The starting design is a 113-residue nanobody (VHH) that sets its CDR2 and CDR3 loops against a tyrosine-rich, largely helical surface of a beta-lactamase from Erysipelotrichales.

Target sequence, possibly a single domain: MNKKEVKALEMKTKENDLEAIKTLAQAYFNGDGVKKSKGKAIELYTQGAELGDGECAYILGDYYERGLIVRQDYNKSRHFYMIAAKAHHPKATYKMGYYLEYGYGIYKDEKEAQKYYEEAKKLGYHA

Starting binder: QVQLQESGGGLVQPGGSLRLSCAASGTIRKLPDLGWYRQAPGKERELVASINFFGDAAYAESVEGRFTISRDNVKNTLYLQMNSLKPEDTAMYYCRDRLHGSWGQGTQVTVSS

This is the structural model for those sequences.
Amino acid sequence: MNKKEVKALEMKTKENDLEAIKTLAQAYFNGDGVKKSKGKAIELYTQGAELGDGECAYILGDYYERGLIVRQDYNKSRHFYMIAAKAHHPKATYKMGYYLEYGYGIYKDEKEAQKYYEEAKKLGYHA
Amino acid sequence: QVQLQESGGGLVQPGGSLRLSCAASGTIRKLPDLGWYRQAPGKERELVASINFFGDAAYAESVEGRFTISRDNVKNTLYLQMNSLKPEDTAMYYCRDRLHGSWGQGTQVTVSS
């Protein structure tokens, strides 16, 4: 990706363009046409997740769950996985079921967990 | 509870490769997040690679591009392929179910010229 393309994406992210947000976040994460910056990638993914984008939210949920890039935090992980699940993200929907079953970042609720597991299957995720 | 046992460590020269194995006493298919940790002398254990039950892997920055985590749900084994090894990779390596596991004895990796 060249500097002209990066600048165009930066302008579009200021307009809350989700495709530009995701593209530029990935570019910062990998250092593609920009100096690598996981901090800027996280800022952009956060912007996308707060706009309700399921992929951005799933990525952040995974980051906070693993704790390799940010400090591990099950409350933040659950928060972002819930945003992704509301956007019908299949893996995030399954993760919400798992978090409810075991009480990670949310009060344990096995009946609600089963609803999430069934919804994940309907969305095309098969464990 | 599933028990996990590390093997495959050894002495290797810089630039060399090793493959660590983690044999499970039972099925790992439903284990939600499996990981390899390492601990150098005098340092805290650190997560270097993880893989979830979807097969999605993630790596610490210090090993990204050099290490590959994988899981074999048929053999119930977790692997860590370590390439382009550096002296800084010298540590005791542990595999673990990140949410429920206890620590094992680990397997020593020593990268020395």
């Amino acid at each position: 990706m060249n500097k002209k393309e990066v600048k165009a994406l930066e302008m579009k992210t200021k307009e809350n363009d989700l495709e530009a947000i995701k593209t530029l976040a990935q570019a910062y994460f990998n250092g593609d046409g920009v100096k690598k910056s996981k901090g800027k990638a996280i800022e952009l993914y956060t912007q996308g997740a707060e706009l309700g984008d399921g992929e951005c939210a799933y990525i952040l949920g995974d980051y906070y769950e693993r704790g390799l890039i940010v400090r591990q935090d099950y409350n933040k992980s659950r928060h972002f996985y819930m945003i992704a699940a509301k956007a019908h993200h299949p893996k995030a929907t399954y993760k919400m079921g798992y978090y409810l079953e075991y009480g990670y970042g949310i009060y344990k609720d096995e009946k609600e967990a089963q609803k999430y597991y069934e919804e994940a299957k309907k969305l095309g995720y098969h464990a | 509870q599933v028990q996990l046992q590390e093997s495959g460590g050894g002495l290797v020269q810089p630039g060399g490769s090793l493959r660590l194995s983690c044999a499970a006493s039972g099925t790992i298919r439903k284990l939600p997040d499996l990981g390899w940790y390492r601990q150098a002398p005098g340092k805290e254990r650190e997560l270097v690679a993880s893989i979830n039950f979807f097969g999605d892997a993630a790596y610490a920055e210090s090993v990204e591009g050099r290490f590959t985590i994988s899981r074999d749900n048929v053999k119930n084994t977790l692997y860590l392929q370590m390439n382009s090894l550096k002296p800084e990779d010298t540590a005791m390596y542990y595999c673990r179910d990140r949410l429920h596991g206890s620590w094992g004895q680990g397997t020593q990796v020593t990268v020395s010229s």

All structures and effects on binding described here are computational predictions, not measurements. Residues are numbered sequentially along each chain, not by an antibody scheme.

In CDR2, Phe54 lies among the target's Lys91, Tyr94, Lys95 and Tyr125, while Ser50 and Asp56 hydrogen-bond to target Arg66. In CDR3, Leu99 rests against the target's Tyr74, Tyr98 and Tyr104.

The first design changes that tyrosine-facing Leu99 to Met. The variant's predicted engagement with the target remains steady. Methionine keeps the same partners and also reaches target Tyr99, suggesting that either nonpolar chain fits. The starting design remains the current lead, which only an improvement replaces.

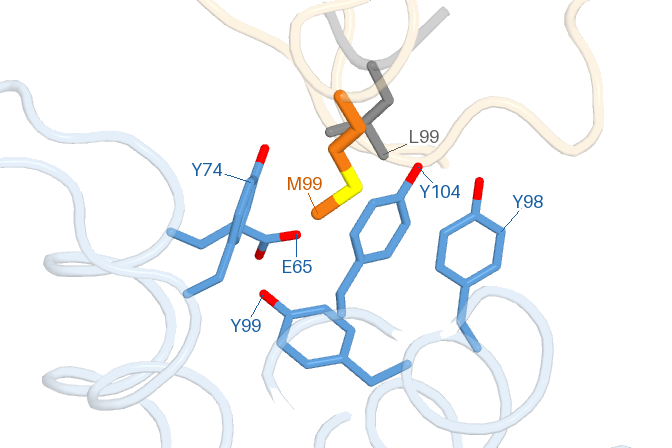
Leu99 to Met beside target Tyr74, Tyr98, Tyr99 and Tyr104, with the old side chain gray, the new one orange and target residues blue. In every panel, a dashed line is a polar contact in that particular model; the text follows the consensus of the predictions, so the two can differ.

The next design pairs Leu99 to Met with Arg98 to Trp, replacing an arginine that leans on target Arg66 and hydrogen-bonds to its backbone. Binding is expected to be on par with the current lead. Tryptophan lies against Arg66 and hydrogen-bonds to target Glu65, perhaps an even trade.

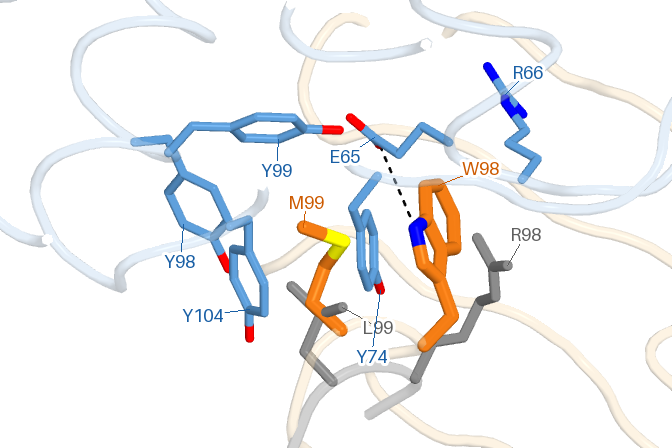
Arg98 to Trp and Leu99 to Met near target Glu65, Arg66 and Tyr74.

Changing Leu99 to Phe offers the target's Tyr74, Tyr98 and Tyr104 an aromatic partner. The computed verdict is that binding worsens. No reliable pose emerges, but a large, rigid ring may fit poorly among these tyrosines.

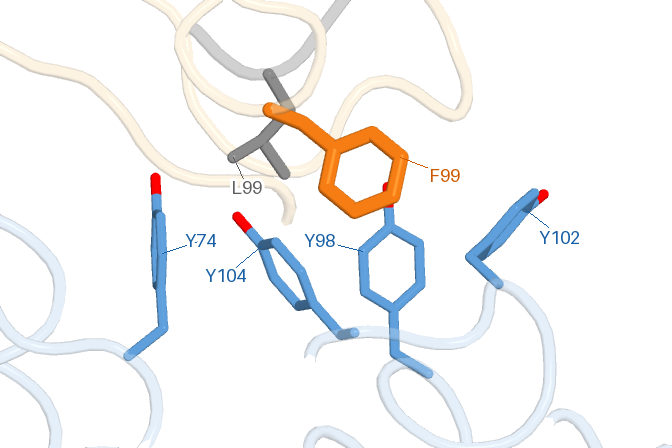
Leu99 to Phe with target Tyr74, Tyr98, Tyr102 and Tyr104.

In CDR2, Phe53 to Ala removes a ring that touches target Tyr94. On this prediction, binding would be no different. Alanine makes no lasting contact, so the ring probably contributes little.

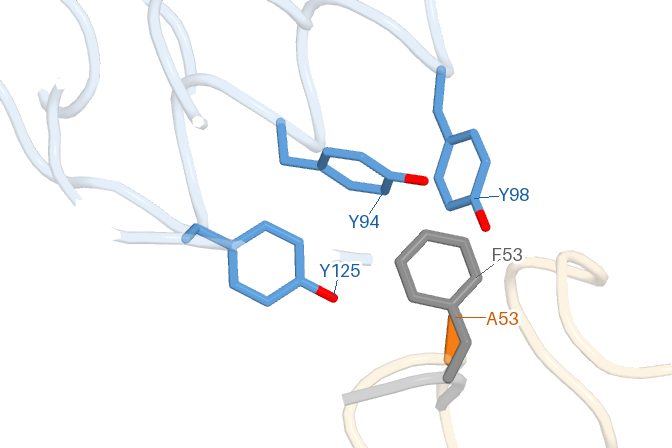
Phe53 to Ala near target Tyr94, Tyr98 and Tyr125.

Another design combines Ser50 to Phe, Ile51 to Leu and Phe53 to Pro. The serine hydrogen-bonds to target Arg66, the isoleucine grazes it, and the phenylalanine meets target Tyr94. Modelled engagement fades. The binder shifts, placing Phe50 against target Arg66 and Leu68, and Pro53 against target Tyr98. Losing the serine's hydrogen bonds may matter, though no substitution is isolated.

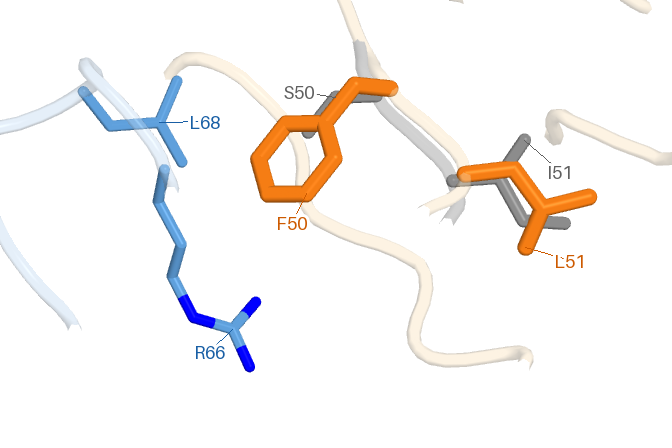
Ser50 to Phe and Ile51 to Leu by target Arg66 and Leu68, with the old binder overlaid on the new pose.

Asp33 to Asn, Phe54 to Asn and Leu99 to Pro together alter a CDR1 acid near target Glu65 and both loops' main contacts with the target's tyrosines. In predicted binding, this design is far inferior to the current lead. It cannot be placed with confidence, and loss of the Phe54 ring is only one possible cause.

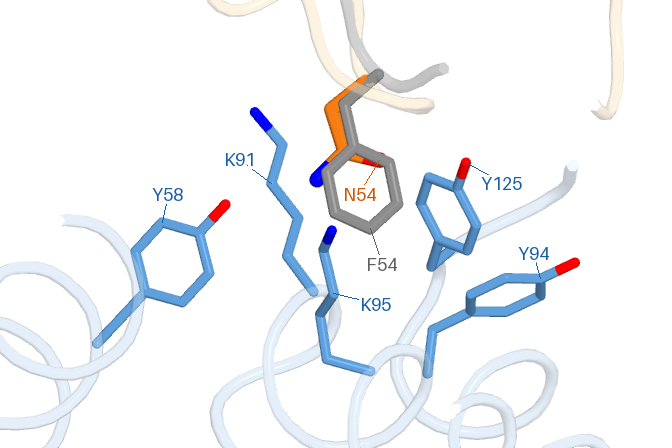
Phe54 to Asn among target Lys91, Tyr94, Lys95 and Tyr125, with the variant overlaid on the earlier pose.

Phe53 to Tyr, beside target Tyr94, is next paired with Leu99 to Met in the tyrosine cluster. Computed binding worsens, and the pose is uncertain. Because Met99 alone is neutral, the hydroxyl added at position 53 is the likelier cause.

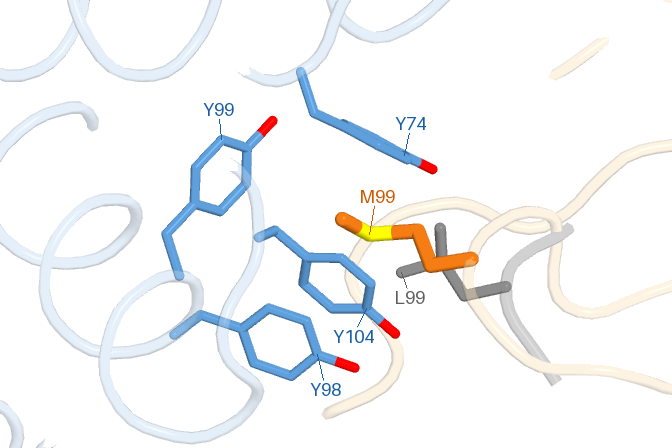
Leu99 to Met with target Tyr74, Tyr98, Tyr99 and Tyr104.

Phe53 to Tyr, Phe54 to Tyr and Leu99 to Lys add polar groups at three positions that rest on target tyrosines. On this prediction, binding would be much weaker. No dependable structure results; burying hydroxyls and a charge without suitable partners could be costly.

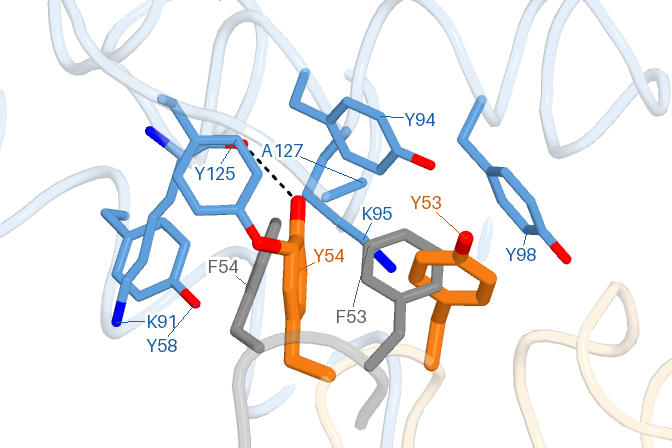
Phe53 to Tyr and Phe54 to Tyr near target Lys91, Tyr94, Lys95 and Tyr125.

Ile51 to Met, Phe53 to Gly and His100 to Phe replace residues that, respectively, brush Arg66, touch Tyr94 and hydrogen-bond to Tyr104 on the target. Predicted engagement fades sharply. The new contacts are uncertain, but glycine may loosen CDR2, and phenylalanine cannot reproduce a histidine side chain's hydrogen bond.

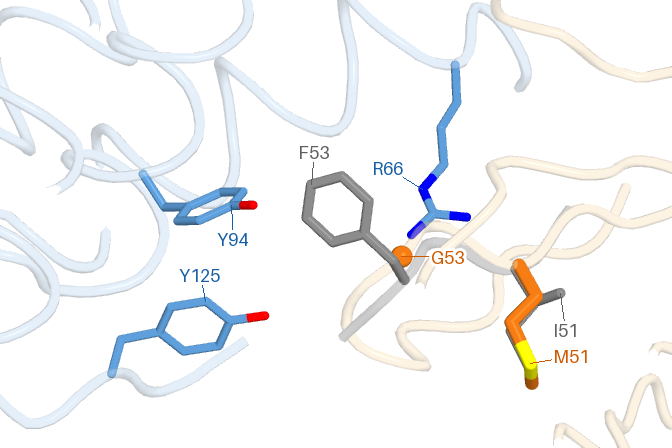
Ile51 to Met and Phe53 to Gly near target Arg66, Tyr94 and Tyr125, with the variant overlaid on the earlier pose.

Phe54 to Val, Ala57 to Glu and His100 to Lys change the ring between target Lys91 and Lys95, a light contact with target Arg66, and the bond to target Tyr104. Expected binding falls far below that of the current lead. Valine may underfill the ring's site, but without a trustworthy pose this remains conjecture.

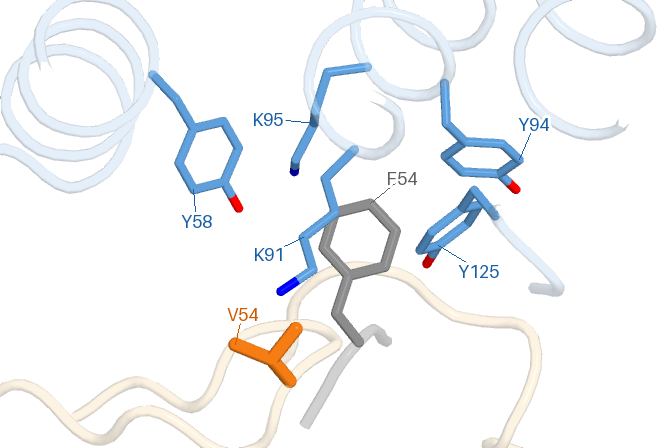
Phe54 to Val among target Tyr58, Lys91, Tyr94, Lys95 and Tyr125.

Next come Pro32 to Leu, Asp56 to Glu and Arg98 to Trp. The proline touches target Tyr98, the aspartate forms a salt bridge with target Lys91, and both aspartate and arginine contact target Arg66. The computed verdict is improved binding, and this design becomes the current lead.

Glu56 keeps the salt bridge and the backbone hydrogen bond to Arg66, and adds packing and a hydrogen bond with target Tyr58, despite approaching the like-charged target Asp62. Trp98 rests on Arg66, Leu32 has no consistent partner, and binder Asp33 gains a salt bridge to target Lys95. Glutamate's longer reach plausibly helps, although the three substitutions share the credit.

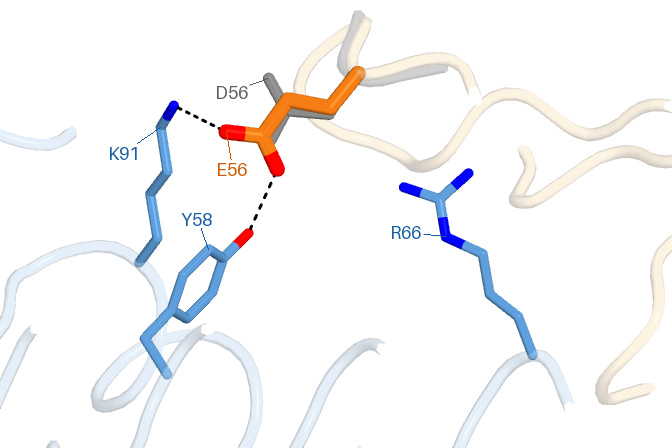
Asp56 to Glu with target Tyr58, Arg66 and Lys91.

On this background, Asn52 to Gln and Trp98 to Met alter two residues lying against target Arg66. The prediction is for much weaker binding. No convincing pose is found; the fit around Arg66 may depend on the shape of either side chain.

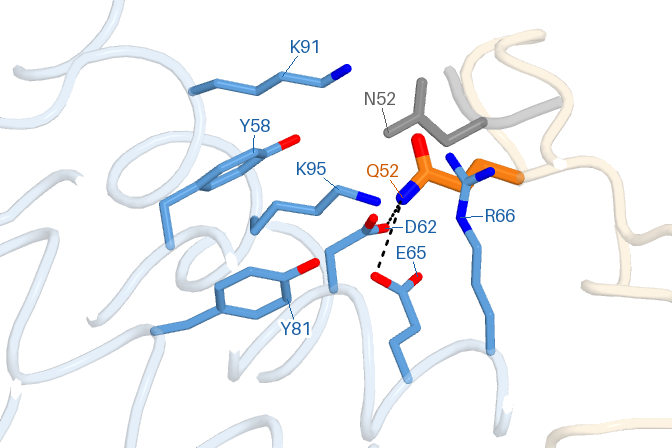
Asn52 to Gln near target Tyr58, Asp62, Glu65 and Arg66.

Leu99 to Pro, now alone, replaces a residue that sits in the tyrosine cluster and makes a backbone hydrogen bond to target Tyr104. Predicted engagement intensifies, and the substitution is carried forward. Proline only skims target Tyr74 and Tyr104, while binder Trp98 moves from target Arg66 to Tyr74. These contacts do not explain the gain, though proline might stiffen CDR3 in a useful shape.

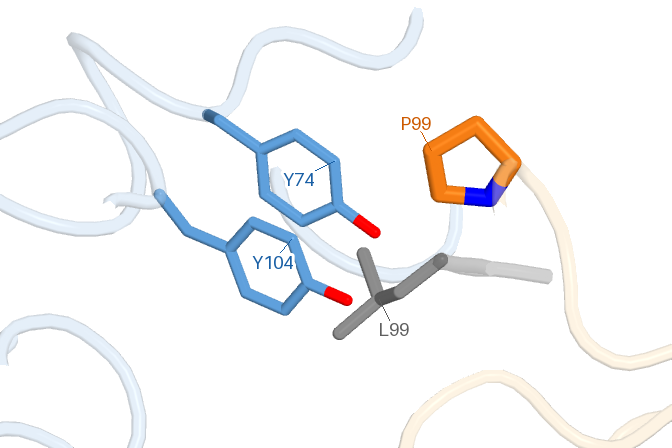
Leu99 to Pro by target Tyr74 and Tyr104, with the old binder overlaid on the new pose.

Leu31 to Arg and Pro99 to Met then change two glancing contacts, the first with target Tyr98 and the second with target Tyr74 and Tyr104. In modelled binding, the design is superior to the current lead and replaces it. Met99 nestles among target Glu65, Tyr74, Tyr98, Tyr99 and Tyr104 and restores the backbone hydrogen bond. Arg31 merely brushes target Tyr125 and Ala127, and binder Asn52 gains a hydrogen bond to target Asp62. Refilling the cluster may help, but Met99 was neutral against leucine earlier, and its effect here cannot be separated from that of Arg31.

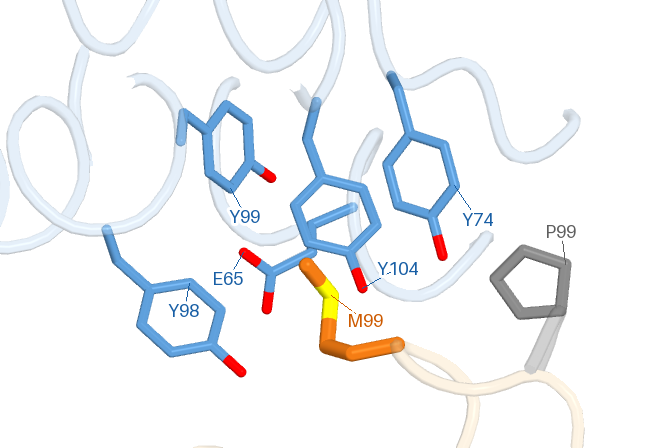
Pro99 to Met among target Glu65, Tyr74, Tyr98, Tyr99 and Tyr104, with the old binder overlaid on the new pose.

Asn52 to Asp, Phe53 to Leu and Trp98 to Phe follow. On the target, the asparagine bonds to Asp62, the phenylalanine touches Tyr94, and the tryptophan engages Glu65, Arg66 and Tyr74. Computed binding worsens. Asp52 forms a salt bridge with Arg66 but sits near the negative Asp62, Leu53 still packs against Tyr94, and Phe98 makes only faint contact. Charge repulsion and the lost tryptophan interactions are both plausible causes.

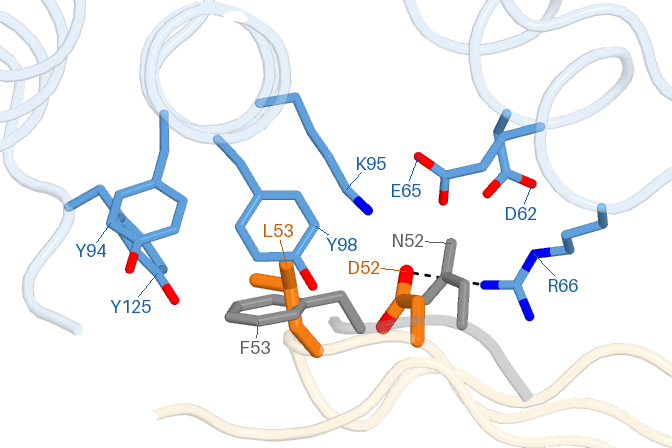
Asn52 to Asp and Phe53 to Leu near target Asp62, Arg66, Tyr94 and Lys95.

Arg31 to Ile and Met99 to Leu alter the light contact with target Tyr125 and Ala127 and the occupant of the tyrosine cluster. On this prediction, binding would be far weaker. Ile31 finds no stable partner, while Leu99 keeps all of methionine's partners except target Tyr99. Such modest changes do not account for so large a drop.

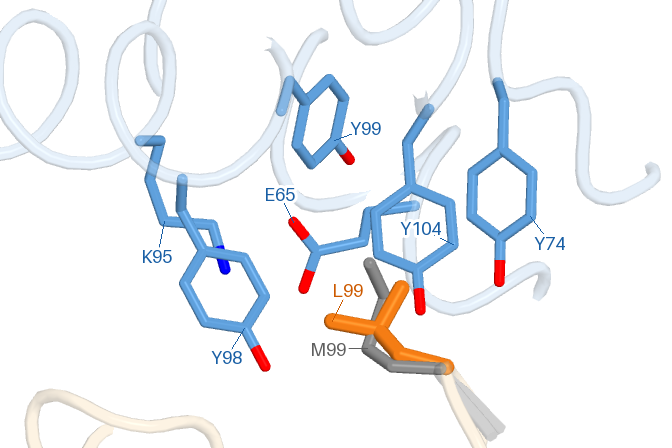
Met99 to Leu with target Glu65, Tyr74, Tyr98, Tyr99 and Tyr104.

Phe54 to Leu replaces the ring now surrounded by target Tyr58, Lys91, Tyr94, Lys95 and Tyr125. Predicted engagement fades steeply. Leucine retains the lysines and Tyr125 but loses Tyr58 and Tyr94. As the only substitution, it suggests that this site needs a broad aromatic ring to span it.

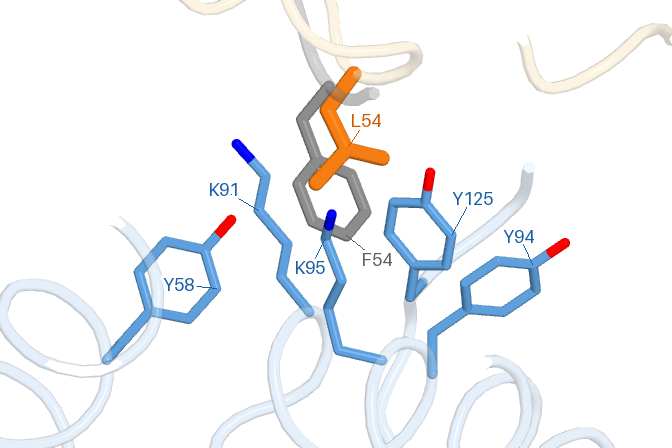
Phe54 to Leu among target Tyr58, Lys91, Tyr94, Lys95 and Tyr125.

The best design overall carries Leu31 to Arg, Pro32 to Leu, Asp56 to Glu, Arg98 to Trp and Leu99 to Met. It is predicted to bind far better than the starting design, with a confidently modelled interface.

Final binder: QVQLQESGGGLVQPGGSLRLSCAASGTIRKRLDLGWYRQAPGKERELVASINFFGEAAYAESVEGRFTISRDNVKNTLYLQMNSLKPEDTAMYYCRDWMHGSWGQGTQVTVSS

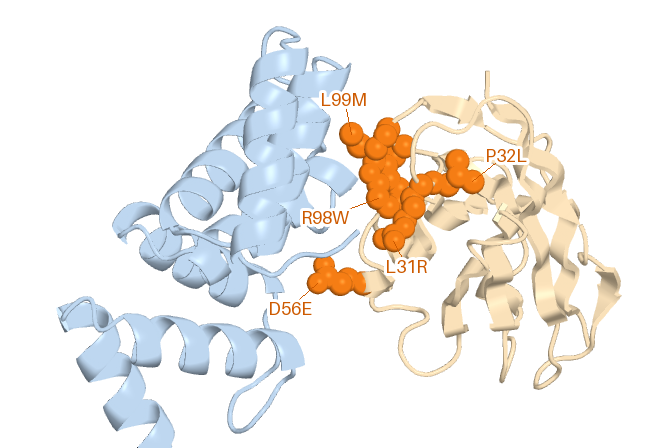
The final complex, with the target pale blue, the binder pale orange and the substituted side chains as orange spheres.

Against this target, the predictions favor two nonpolar anchors on the binder: phenylalanine at 54, among the target's lysines and tyrosines, and methionine at 99, in the tyrosine cluster. The preference at 99 depends on context, since proline also serves and methionine's advantage appears only alongside Arg31. Around target Arg66, the favored arrangement has hydrogen-bonding Ser50 and Asn52, Glu56 reaching target Tyr58 and Lys91, and Trp98 bonding to target Glu65. CDR1 adds Arg29 against target Tyr102 and Tyr104, and a salt bridge from Lys30 to target Glu101.

Binder position 53 tolerates alanine but apparently not tyrosine. The predictions argue most directly against leucine at 54 and phenylalanine at 99. With less certainty, because the substitutions come in groups, they also disfavor placing an acid at 52 or replacing Ser50, Trp98 or His100.